Designing a minibinder for an acidic ferredoxin surface

How does a small protein grip a surface where carboxylates crowd beside exposed leucine, methionine and proline? Charged groups are costly to pull out of water, while their greasy neighbors gain from being covered. That is the problem posed by our target, the ferredoxin subunit of a non-heme iron oxygenase from Actinomycetota.

The target sequence: MTELTRLCALDDIDPEAGLRVDVGELRIALVRIDDDVYAIGDRCSHADVSLADGEVDVDDCAIECPKHGSLFSLTTGEPLSMPAVRPVPVYSIEVVGPDVMLRPAAADQAPDVPAQESS

The starting 71-residue binder: PRPMTPVQLRVSAAIRRRVRELLAKRGIAYSEKELDSMVRYFLFRAKKAGDLENFRGPSDEEFDAYLRLIQ

Modelled complex:
Amino acid sequence: MTELTRLCALDDIDPEAGLRVDVGELRIALVRIDDDVYAIGDRCSHADVSLADGEVDVDDCAIECPKHGSLFSLTTGEPLSMPAVRPVPVYSIEVVGPDVMLRPAAADQAPDVPAQESS
Amino acid sequence: PRPMTPVQLRVSAAIRRRVRELLAKRGIAYSEKELDSMVRYFLFRAKKAGDLENFRGPSDEEFDAYLRLIQ
Repeated sequence: MTELTRLCALDDIDPEAGLRVDVGELRIALVRIDDDVYAIGDRCSHADVSLADGEVDVDDCAIECPKHGSLFSLTTGEPLSMPAVRPVPVYSIEVVGPDVMLRPAAADQAPDVPAQESS
Repeated sequence: PRPMTPVQLRVSAAIRRRVRELLAKRGIAYSEKELDSMVRYFLFRAKKAGDLENFRGPSDEEFDAYLRLIQ
């Protein structure tokens, strides 16, 4: 059984901007582009700063670390530019009505097919 | 990711040429990956500044500031 955890209201996330949400031990940067929401680890892998405070690159689907300017992919967590070299985690989320929900990490033994996340 | 517009492609090429000049002037060796990273940064900054059409790449001062930023 998959349990979703509510992170915030969709409307809490300004367009083309990030929002930091803490859930348990997780520190998550939520980023809204148009009607899509992306979720990555909020702690920059190069410096201890919040990625949610960075500027969003809509074209590259990325967010800039405000400290050293590395762009991180919102879809893969990989740094797209120097100086960062290590990725940040990517989280699976879905929008249910007005709410942004976090899917639990590590699916059960069910196949890890995206169909469980399909709309 | 969205494909680049014609303006973005033109400006990206101009940035690449300018950054190559700045690196050569300073005797800095670089890989293509490092060059791509620098071009991505300056294109992003130009897009955010709202002056993409007129941007021809960083000045010497802007490039030196960038080198300090990424240390």

Every structure and every effect on binding here is a computer's prediction, not a measurement. Each mutant of the binder is built on, and compared with, the best design so far, the incumbent.

We begin with Met38Phe/Arg45Ser, in the binder's second helix. Met38 rests against target Met82, and Arg45 forms salt bridges with target Glu55 and Glu64. Once these changes are introduced, the design becomes a tighter predicted binder, and our incumbent. Phe38 still meets Met82, while Ser45 has no lasting partner. The ring may cover the methionine better, but either change could be responsible.

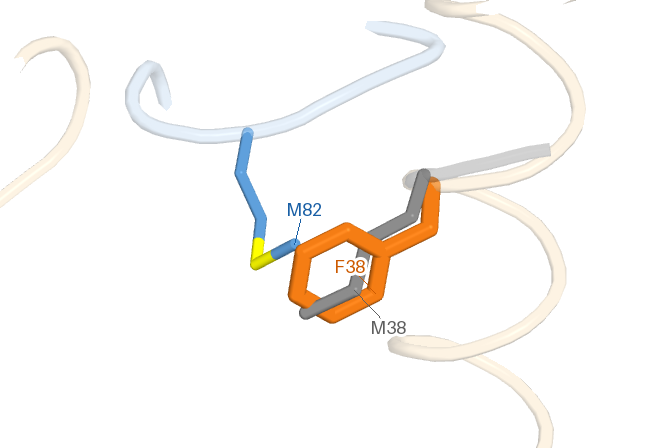
Met38Phe beside target Met82, with the old side chain gray, the new one orange and the target blue. Only one of the repeated predictions is pictured each time, with dashes for its possible hydrogen bonds; the discussion ignores those that don't recur across predictions.

Next comes Phe38Val/Tyr66Phe. Phe38 lies against target Met82, which Tyr66, in the third helix, only grazes. Should this pair be adopted, we expect the target to be held far more weakly, so the incumbent stays. No reliable bound structure emerges. Valine may be too short to cover Met82, and its branching suits helices poorly.

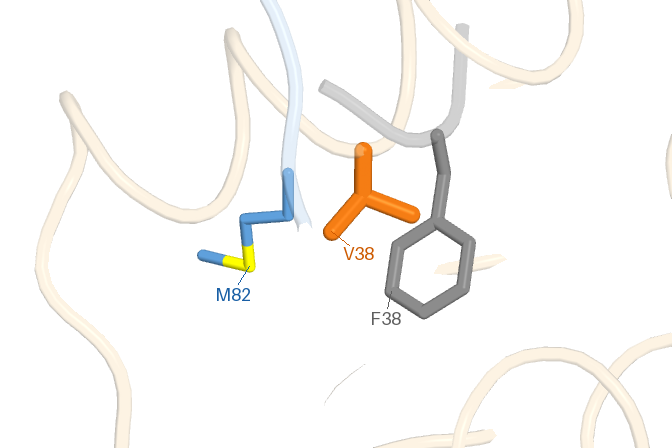
Phe38Val beside target Met82.

Glu34Gln/Leu69Ile alters binder residues that touch target Met82 and His68, respectively. Our calculations indicate that it strongly disfavors complex formation, and we drop it. Both new side chains keep the old partners, so the contacts do not explain the loss.

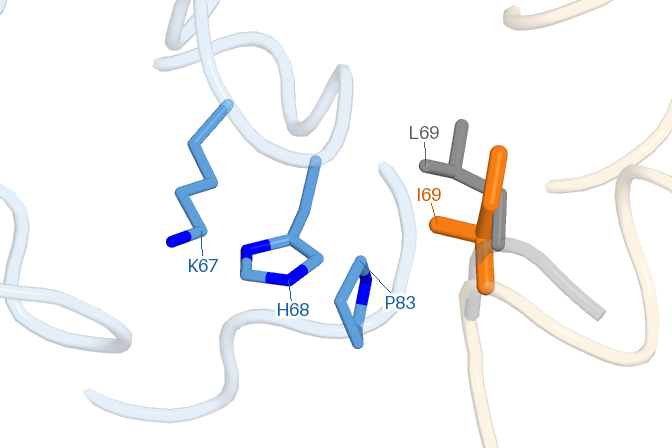
Leu69Ile with target Lys67, His68 and Pro83.

Phe38Leu/Lys47Leu replaces the ring on target Met82 and a lysine that pairs with target Asp57 and Asp59. This variant is predicted to bind far less tightly than the incumbent, which stands. Its placement is uncertain, but leucine cannot form salt bridges, a plausible cost beside those aspartates.

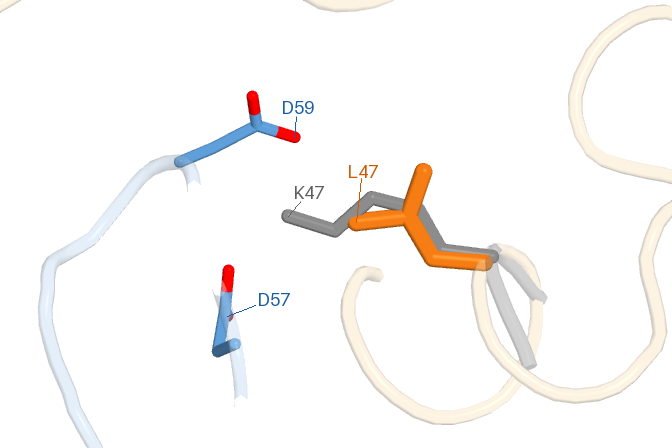
Lys47Leu laid onto the incumbent's pose, with target Asp57 and Asp59.

Now consider Gln8Glu/Glu34Asp/Phe44Asp/Lys48Arg. Gln8, in the first helix, hydrogen-bonds to target Asp59, and Glu34 touches target Met82. In the second helix, Phe44 lies across target Glu55, Val56, Asp57, Glu64 and Leu71, while Lys48 leans on target Glu55 and pairs with Glu64. Once these changes are introduced, the design becomes a much weaker predicted binder and is set aside. There is no trustworthy complex to inspect, though new carboxylates at binder positions 8 and 44 would probably be repelled by this acidic surface.

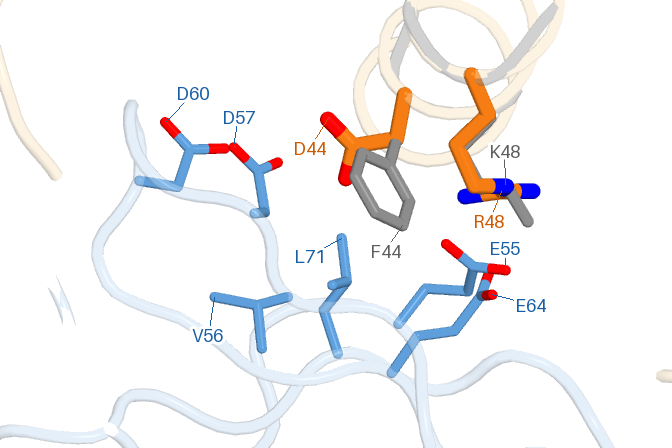
Phe44Asp/Lys48Arg laid onto the incumbent's pose, with target Glu55, Val56, Asp57, Asp60, Glu64 and Leu71.

Phe44Met/Ile70Arg changes that same ring and a third-helix isoleucine resting on target Met82 and Pro83. Should it be adopted, the computed hold on the target will be far weaker, so we keep the incumbent. The binding arrangement is unresolved. Methionine lacks the ring's flat face, and arginine brings charge to a nonpolar patch; either might hurt.

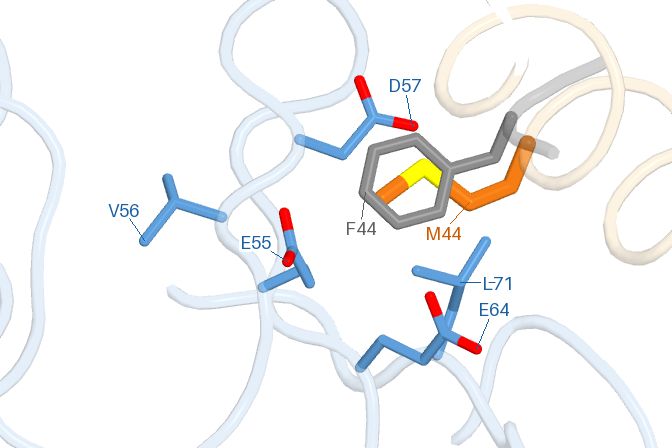
Phe44Met with target Glu55, Val56, Asp57, Glu64 and Leu71.

Glu34Asp/Arg40Tyr/Tyr41Leu/Phe44Ile runs along the second helix. Arg40 pairs with target Asp60, lies against Leu71 and Leu80, and hydrogen-bonds to the Leu80 backbone. Tyr41 brushes target Glu64 and Gly69, while Glu34 and Phe44 sit as before. Our calculations indicate that this set strongly disfavors the complex, and it is discarded. With no dependable structure, losing the Phe44 ring is only one suspect among several.

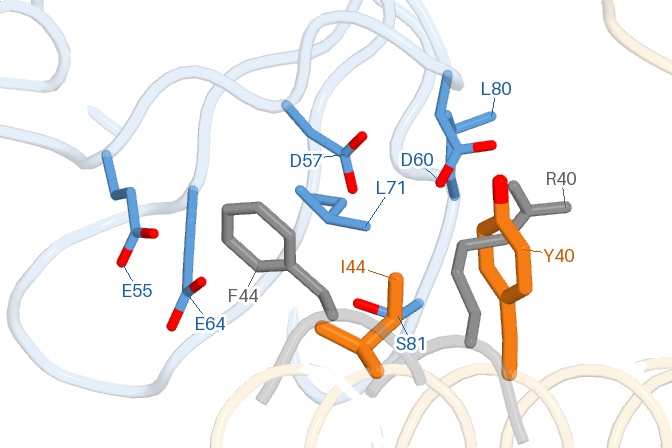
Arg40Tyr/Phe44Ile with target Glu55, Asp57, Asp60, Glu64, Leu71 and Leu80.

Ser45Gln/Ile70Leu changes a serine with no regular partner and the isoleucine on target Met82 and Pro83. By prediction, this variant should bind more tightly than the incumbent, and it takes over. Gln45 hydrogen-bonds to target Glu64, while Leu70 keeps the isoleucine's contacts. Glutamine's longer reach is a likely reason, although it is not tested alone.

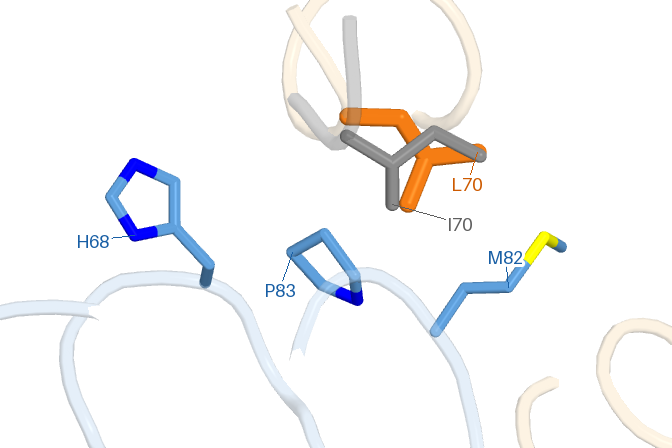
Ile70Leu with target His68, Met82 and Pro83.

Arg2Tyr/Phe44Gln/Lys48Asp/Tyr66Phe brings in the binder's opening loop. Here Arg2 forms salt bridges with target Asp34 and Asp59, touches Val58, and shares a backbone hydrogen bond with Asp59. Phe44 and Lys48 meet the target around Glu55 and Glu64, and Tyr66 skims target Met82. Once these changes are introduced, predicted binding becomes far weaker, and none is kept. The complex cannot be modelled convincingly, perhaps because positive charges and ring packing disappear together.

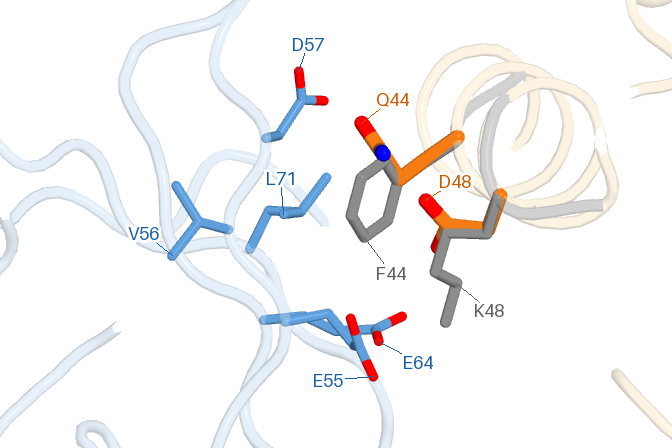
Phe44Gln/Lys48Asp laid onto the incumbent's pose, with target Glu55, Val56, Asp57, Glu64 and Leu71.

Arg2Ile/Phe44Asn revisits the arginine at target Asp34 and Asp59 and the ring reaching target Val56 and Leu71. Should it be adopted, the target is expected to be held much more weakly, so the incumbent remains. No clear binding mode appears. Presumably the loss of charge, asparagine's smaller surface, or both are to blame.

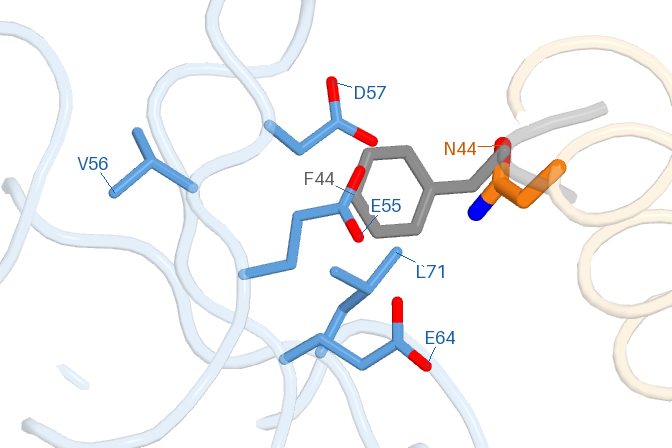
Phe44Asn with target Glu55, Val56, Asp57, Glu64 and Leu71.

Phe38Trp/Lys47Arg enlarges the ring on target Met82 and the cation at target Asp57 and Asp59. Our calculations indicate that it strongly disfavors association, and we leave it behind. The mutant has no credible docked position. Since aromatic character and charge are preserved, size or shape may matter at one or both sites.

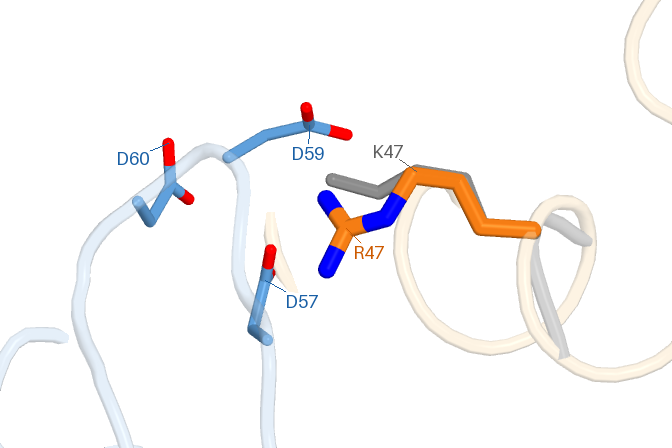
Lys47Arg laid onto the incumbent's pose, with target Asp57, Asp59 and Asp60.

Take Arg17Lys/Arg40Leu/Tyr41His/Leu70Ile. Arg17, in the first helix, has no persistent target contact. Arg40 engages target Asp60, Leu71 and Leu80, Tyr41 grazes target Glu64 and Gly69, and Leu70 covers target Met82 and Pro83. This variant is predicted to bind more tightly than the incumbent, and replaces it. Leu40 keeps the leucine contacts but gives up the salt bridge and hydrogen bond. Lys17 remains unengaged, His41 just reaches target Gly69, and the restored Ile70 covers the same patch. Meanwhile Lys47 gains a salt bridge to target Asp60, and Lys48 one to target Glu55. Perhaps leucine suits the nonpolar patch while the lysines serve the acids, but no single change can claim the gain.

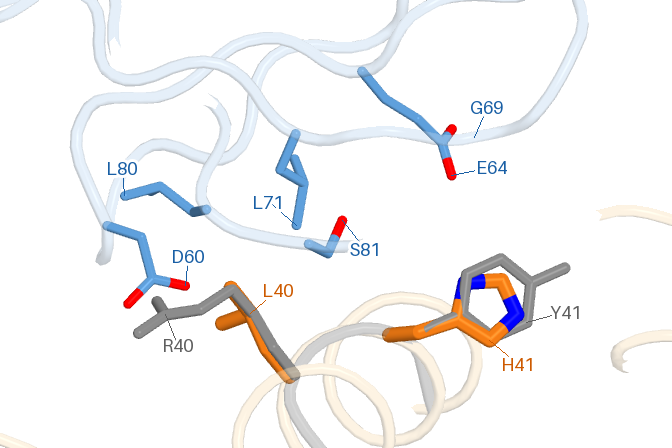
Arg40Leu/Tyr41His with target Asp60, Glu64, Gly69, Leu71, Leu80 and Ser81.

In Ser37Gln/Leu40Thr, the original serine touches target Ser81 and Met82 and hydrogen-bonds to the Met82 backbone, while the leucine meets target Leu71 and Leu80. Once the pair is introduced, predicted binding becomes neither appreciably tighter nor weaker, and the incumbent stays. Gln37 keeps the packing without the hydrogen bond, Thr40 retains only target Leu80, and Lys47 loses target Asp60. Those lost contacts may be dispensable, or offset in ways we cannot see.

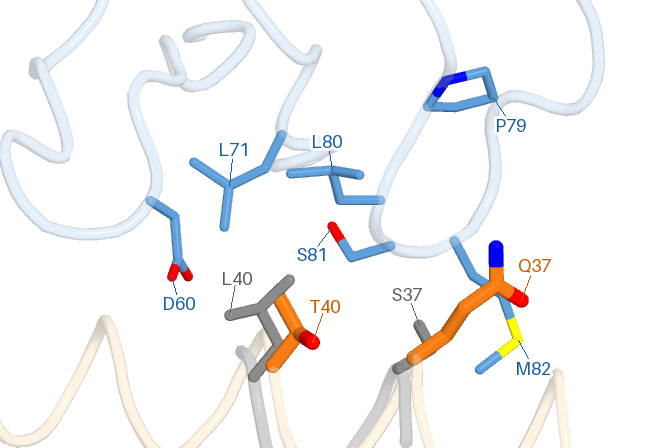
Ser37Gln/Leu40Thr with target Asp60, Leu71, Pro79, Leu80, Ser81 and Met82.

Arg2Leu/Leu69Phe alters both ends of the binder. Arg2 now pairs with target Asp34 and lies along Asp59, and Leu69 touches target His68. Should these changes be adopted, the modelled grip will be far weaker, so we decline them. Leu2 preserves the packing and backbone bond at Asp59, and Phe69 spreads over target Lys67, His68 and Gly69. The missing Asp34 salt bridge is a likely cause, though the larger ring could also fit poorly.

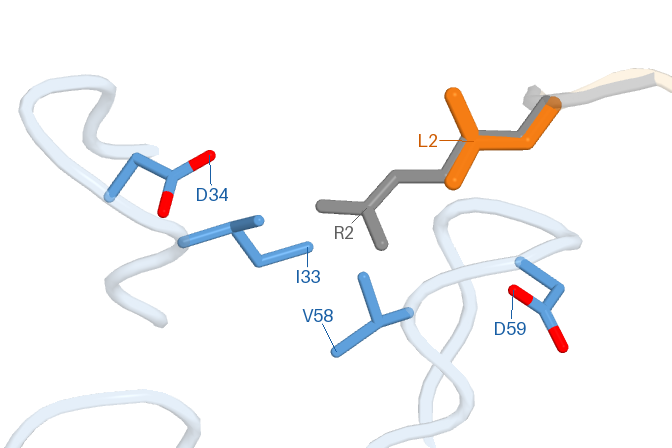
Arg2Leu with target Ile33, Asp34, Val58 and Asp59.

Arg2Met/Leu40Met/Lys48Arg/Ile70Phe changes that arginine, the leucine on target Leu71 and Leu80, the lysine bridging target Glu55 and Glu64, and the isoleucine on target Met82 and Pro83. Our calculations indicate that it strongly disfavors complex formation, and it is not retained. Met2 scarcely reaches target Asp59, Met40 loses target Leu80, and Arg48 touches target Glu55 but pairs only with Glu64. Phe70 keeps its partners, and Tyr66 gains a hydrogen bond to the target's Met82 backbone, apparently too little to offset the losses.

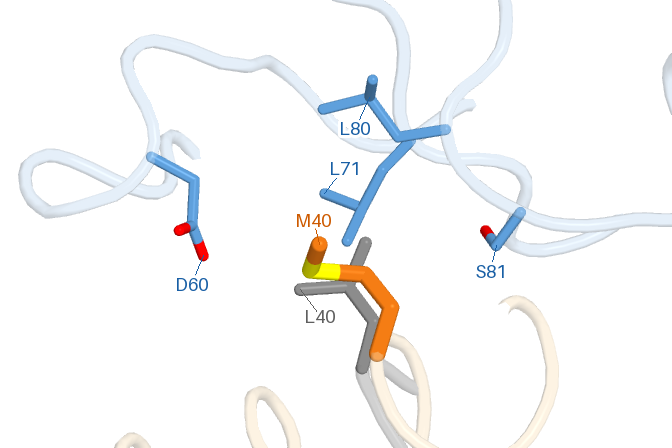
Leu40Met with target Asp60, Leu71, Leu80 and Ser81.

Arg2His/Leu40Asn/Lys47His/Ile70Met returns to those contacts at binder positions 2, 40 and 70, and also changes the lysine paired with target Asp57, Asp59 and Asp60. This variant is expected to bind far less tightly than the incumbent, which holds. Its contacts cannot be assigned reliably, but histidine, mostly uncharged at neutral pH, probably substitutes poorly for the cations.

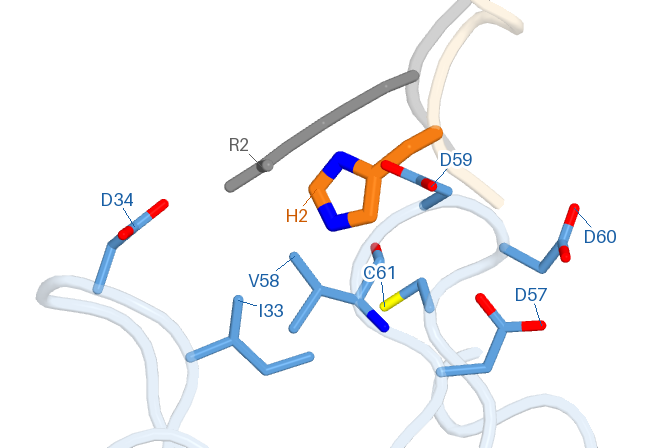
Arg2His laid onto the incumbent's pose, with target Ile33, Asp34, Asp57, Val58, Asp59 and Asp60.

The best design therefore carries Arg17Lys/Met38Phe/Arg40Leu/Tyr41His/Arg45Gln and is predicted to bind far better than the start.

Its sequence: PRPMTPVQLRVSAAIRKRVRELLAKRGIAYSEKELDSFVLHFLFQAKKAGDLENFRGPSDEEFDAYLRLIQ

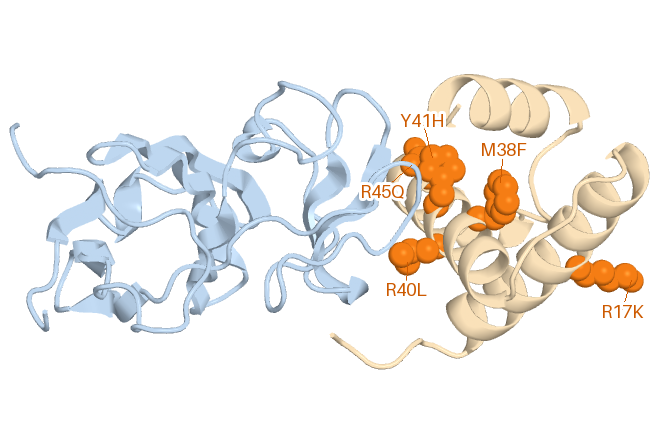
The final complex, with the target pale blue, the binder pale orange and side chains that differ from the start as orange spheres.

So what does this target want? At its acids, the predictions favor well-placed cations: binder Arg2 at target Asp34, Lys47 at target Asp57, Asp59 and Asp60, and Lys48 at target Glu55 and Glu64. Neutral Gln8 and Gln45 add hydrogen bonds, and arginine appears unnecessary at positions 40 and 45. For packing, they favor Phe44 across the target's Val56 and Leu71 region, Phe38 on target Met82, and isoleucine or leucine at position 70 on target Met82 and Pro83. Leu40 suits the target's leucines, although threonine is tolerated there alongside Gln37.

The predictions argue against adding carboxylates opposite the acids, removing the charge at binder position 2 or 47, and replacing Phe38 or Phe44. Because every mutant combines changes, these are recurring patterns rather than isolated effects.